Student: The target is an EAL domain-containing protein from Pseudomonadota.

Target sequence: MKKDAWICGYEVLVRWHHPEHGAVPPSEFIPIAEESGTILIIGEWVLRTACGEAASWEQPYKIAVNLSPVQFAHADLARLVHAILLETGLAPSRLELEITESTIIADKTRSLHVLRQIRALGVAVAIDDFGTGYSSLETLRSFPFDKIKLDRSFMNEVDHSIQAKAIVRAVLTLGKSLDIPVLAEGVETNHQLEILRVEGCDEASAFSGRLPPQRMRRR

Starting minibinder: MEYKIKQENTPDSLSITLEVISDKGVKGKLIATYDKKRYRFTQNGEFDFPDGYRVSLTIRSQFLKPPKSPLARLKRYVRNFLDFFEDVFDPQ

Tutor: All structures and binding effects here are model predictions, and experiments might show something different.

Student: What does Q62M do to the binder?

Tutor: It is predicted to be harmful. Q62, on the binder's main contact strand, only grazes target D4, A5 and W6. With methionine there is no reliable placement of the binder, which those faint contacts don't explain.

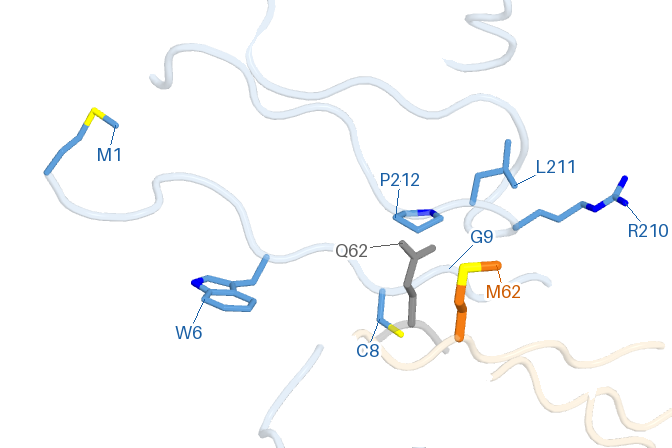
Q62M near target W6, C8 and G9, with the old side chain gray, the new one orange and target residues blue. These views use one predicted model apiece and draw its polar contacts as dashes; the text follows the consensus of the predictions, so the two can differ.

Student: How about R76K/F84V, in the binder's helix?

Tutor: That scores below the parent, still the starting design. Lysine loses R76's salt bridge to target E53. F84 lies against target I41, I42 and W45, while the smaller valine meets W45 and R48. The binder also shifts, and either replacement could be responsible.

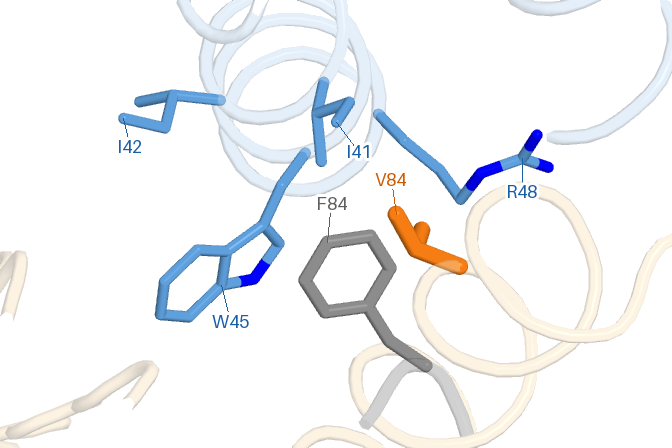
F84V beside target I41, I42, W45 and R48.

Student: And V55W, on the strand?

Tutor: A weaker binder is expected. Valine rests against target V14 and I42. Tryptophan also reaches F29, A33, T38 and I39, but binder F84 loses I42, so the extra bulk may crowd a neighbor.

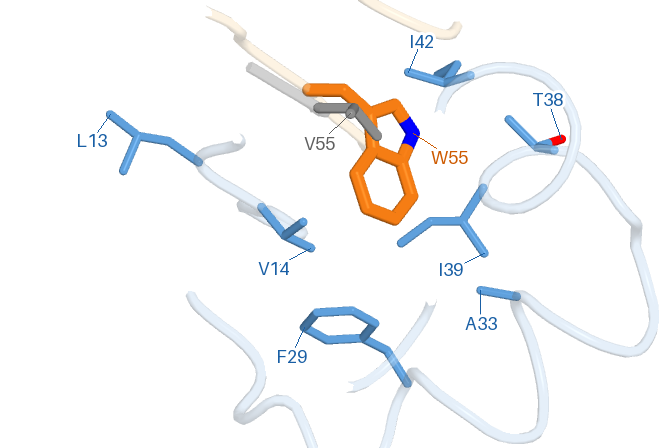
V55W among target V14, F29, I39 and I42.

Student: What happens with Q62L/F84W?

Tutor: The pair is predicted to be harmful, and the binder's position becomes uncertain. A larger ring may fit F84's hydrophobic patch poorly, but leucine's effect can't be separated out.

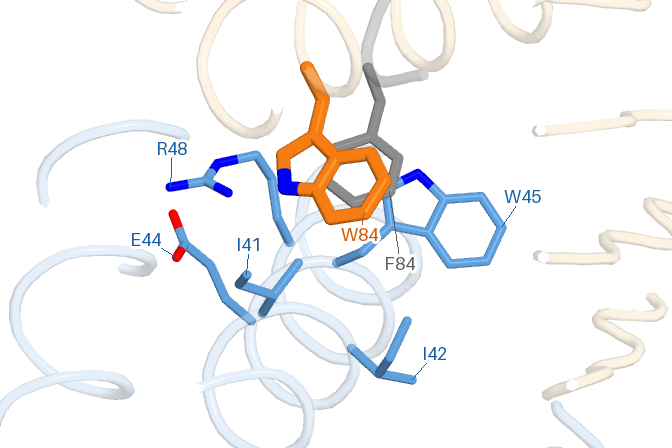
F84W near target I41, I42 and W45.

Student: What about R60A/Q62L?

Tutor: It scores below the parent. Binder position 60 only brushes the target with either side chain, and L62 gains contact with target G209. The contacts offer no clear cause.

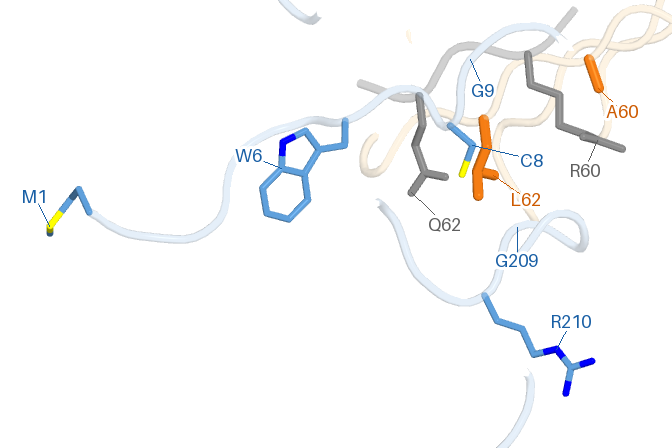
R60A/Q62L near target W6, C8, G9 and G209.

Student: How does Q62R/F63Y fare?

Tutor: It is expected to bind more weakly. Binder F63 sits against target W57, whereas tyrosine only skims it, and R62 makes little contact. The binder moves, separating its L57 from target W45 and its Y77 from target E53.

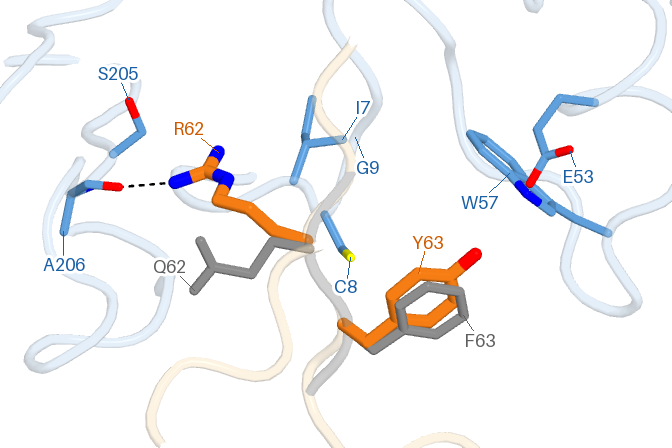
Q62R/F63Y near target C8, E53 and W57, with the old binder laid onto the new pose.

Student: And S56M/F84M?

Tutor: The prediction is that they are harmful. Binder S56 makes a backbone hydrogen bond with target L13, the kind that pairs strands, and methionine loses it. M84 keeps target W45 but neither isoleucine, and binder F63 leaves target W57. Any of these losses could matter.

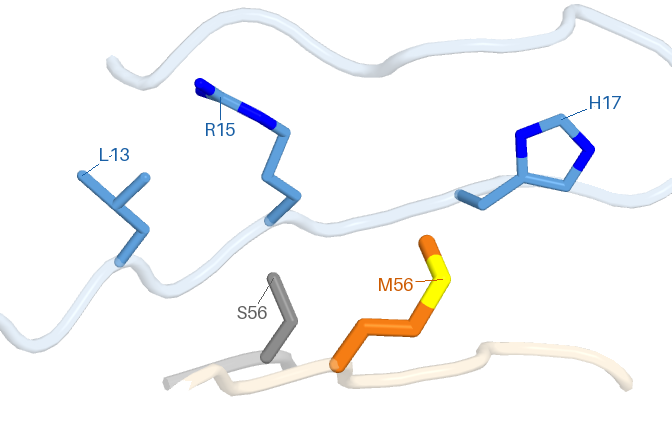
S56M beside target L13, R15 and H17.

Student: What comes of F63E/F84A?

Tutor: This scores below the parent. Charged glutamate hardly reaches target W57, alanine retains only W45, and the binder shifts. Removing the rings probably leaves hydrophobic surface poorly covered.

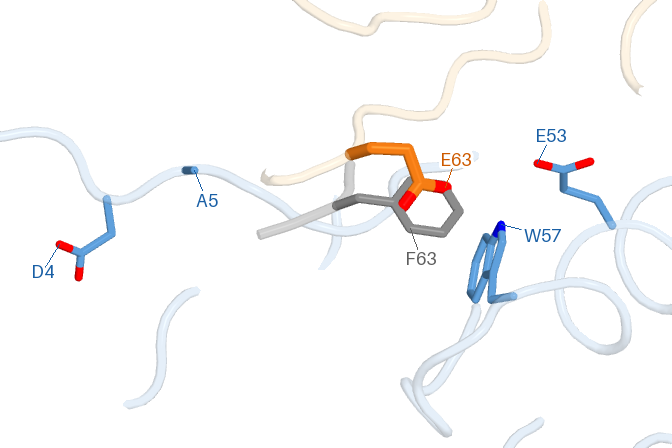
F63E near target E53 and W57.

Student: What about F81H/F84L?

Tutor: A much weaker binder is expected, with no dependable binding arrangement. Both phenylalanines lie against target W45, so a more polar ring and a smaller side chain together may undermine the helix's hold.

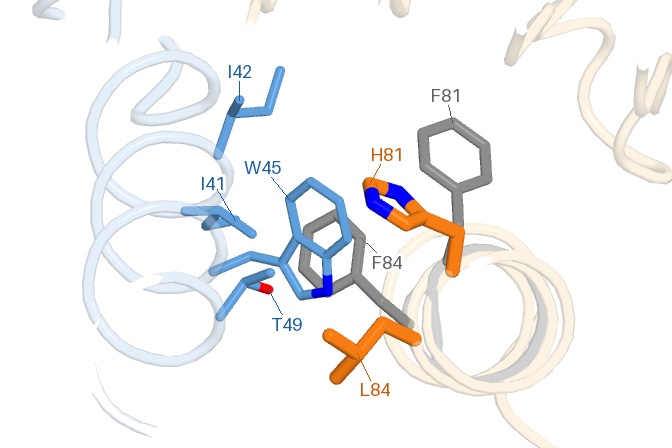
F81H/F84L near target I41, I42 and W45, with the variant laid onto the earlier design's pose.

Student: And D51F/G52F, where a loop enters the strand?

Tutor: It is predicted to be harmless but no help, so the parent stays. Binder position 51 goes from grazing target W16 to grazing P19, while 52 trades a backbone hydrogen bond with H17 for one with W16. Neither ring finds substantial packing.

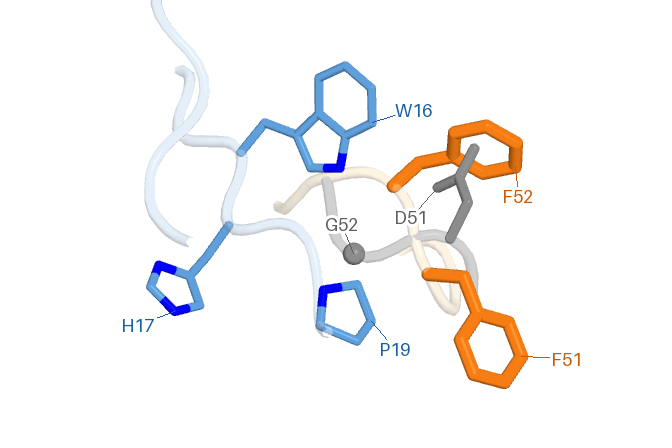
D51F/G52F near target W16, H17 and P19.

Student: What does I59R do?

Tutor: It is predicted to be helpful and becomes the parent. On the strand, isoleucine is only loosely near target G9, Y10 and T49. Arginine lies against Y10 and hydrogen-bonds to T49, so its length and polar tip seem to suit this spot.

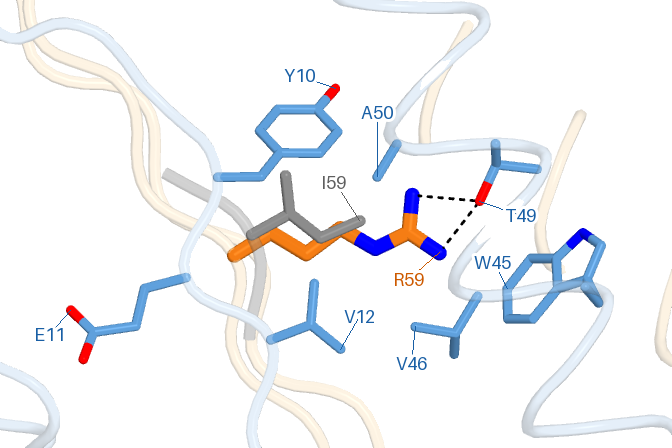
I59R beside target Y10 and T49.

Student: How about L57Y/L64D?

Tutor: This scores above the I59R parent and is carried forward. In that parent, binder L57 contacts target V46, and tyrosine spans both W45 and V46. In the loop, aspartate replaces leucine's faint contacts with a hydrogen bond to target Y61. Binder R59 also gains target A50 and a salt bridge to E53. The credit can't be divided between the replacements.

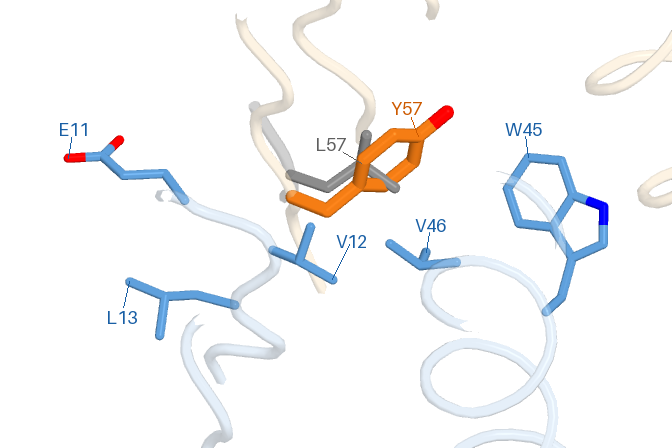
L57Y beside target W45 and V46.

Student: What does Q62M do in this parent?

Tutor: It scores about level, and isn't kept. Binder Q62 now touches target P212; methionine adds L211 and a backbone hydrogen bond to W6. The same replacement was predicted harmful earlier, so its effect depends on the surrounding design.

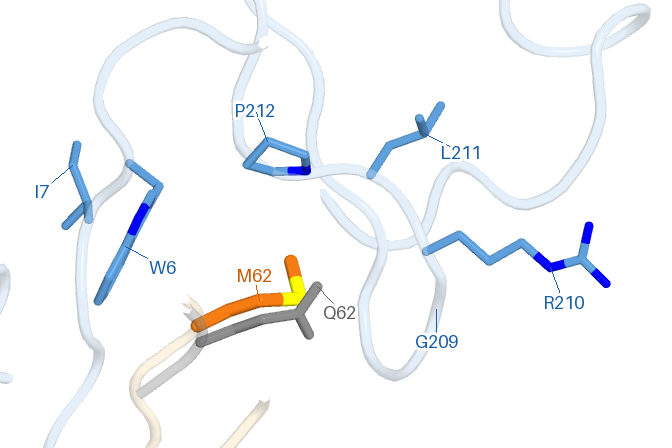
Q62M near target W6, L211 and P212.

Student: And D64E?

Tutor: That is predicted to be harmless, with no gain, and D64 stays. The longer acid gives up the hydrogen bond to target Y61 and rests against W6, suggesting that this bond is dispensable.

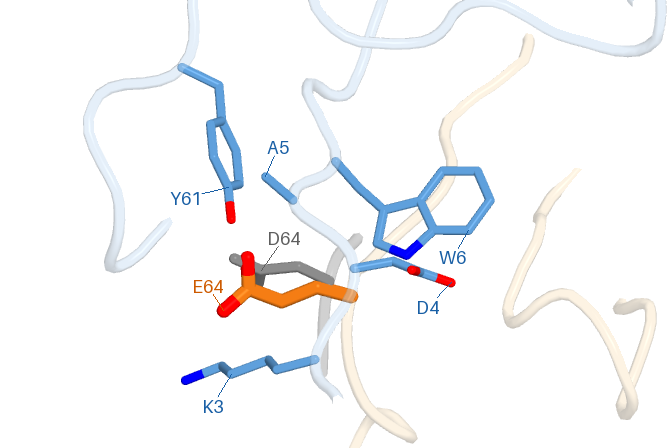
D64E near target W6 and Y61.

Student: What happens with Y53M/R59I?

Tutor: Weaker binding is expected. On the strand, methionine keeps tyrosine's contact with target W16 but exchanges H18 for I39. Isoleucine touches V46 and forfeits arginine's links to T49, A50 and E53. That fits arginine's earlier benefit, though Y53M may contribute.

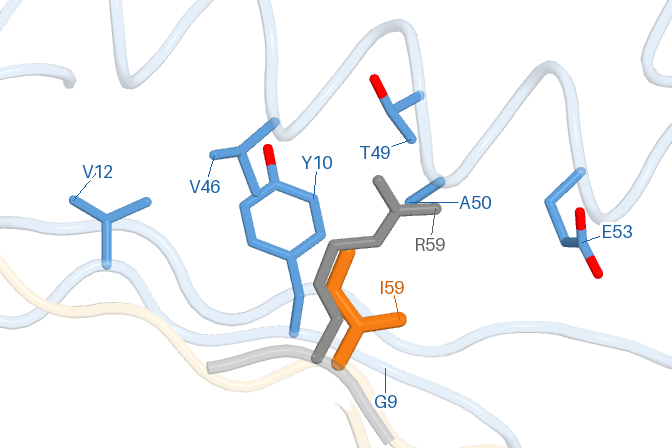
R59I near target V46, T49, A50 and E53.

Student: What about F49Y/F81D?

Tutor: It scores far below the parent. On the neighboring strand, binder F49 only brushes target I42, and tyrosine gains a hydrogen bond to T38. D81 still meets target W45, but a charge against that ring is probably costly. Binder R59 also loses target A50.

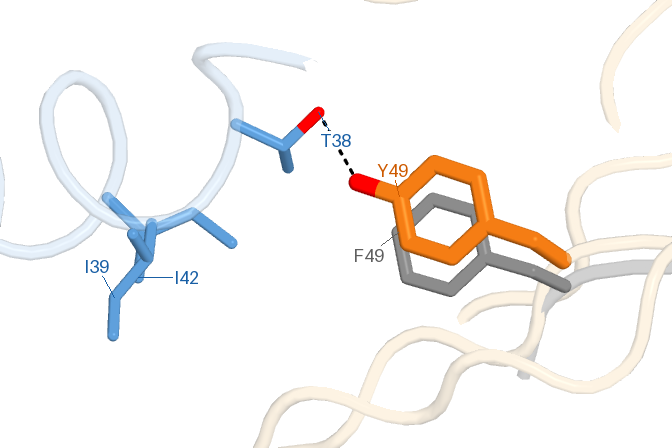
F49Y near target T38, I39 and I42.

Student: And F81V?

Tutor: It is predicted to be harmful. Valine still contacts target W45, but binder R59 loses target A50 and E53. Being hydrophobic seems insufficient: phenylalanine's broad ring may also hold nearby contacts in place.

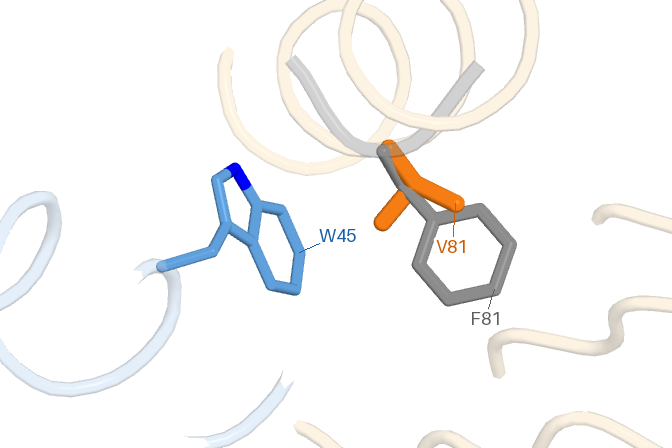
F81V beside target W45.

Student: How does R60S fare?

Tutor: No real change in binding is expected, so the parent stays. Binder R60 has a backbone hydrogen bond with target G9 and a salt bridge to E11, but sits near positive R210. Serine only skims them, so lost attraction and relieved repulsion may cancel.

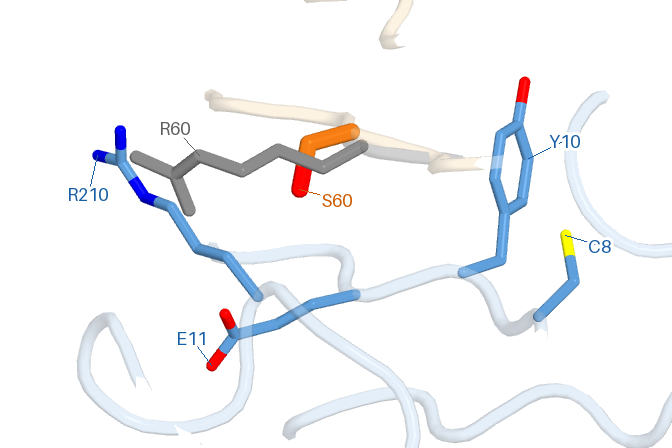
R60S near target E11 and R210.

Student: Which design comes out best overall?

Tutor: The one carrying L57Y/I59R/L64D. It scores far above the start, with a confidently predicted interface.

Final sequence: MEYKIKQENTPDSLSITLEVISDKGVKGKLIATYDKKRYRFTQNGEFDFPDGYRVSYTRRSQFDKPPKSPLARLKRYVRNFLDFFEDVFDPQ

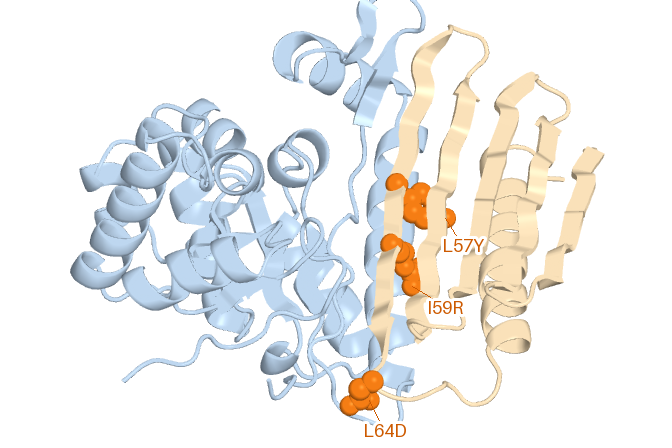
The final complex, with the target pale blue, the binder pale orange and side chains that differ from the start as orange spheres.

Student: What does this target want from a binder?

Tutor: The predictions favor a strand pairing with the target's backbone at G9 and E11, alongside hydrophobic cover for target I41, I42, W45 and V46. On the binder, that means compact V55, phenylalanines at 81 and 84, and Y57, whose gain came together with D64. F63 covers target W57 and Y61. Position 59 favors arginine, which reaches target T49 and joins binder R73 and Y77 around target E53.

Binder positions 51, 52, 60 and 64 appear more tolerant, while 62 depends on context. The predictions argue against tryptophan at 55 and small or polar residues at 81. Replacing F63 or F84 also looks unwise, although those replacements were only tried in combinations.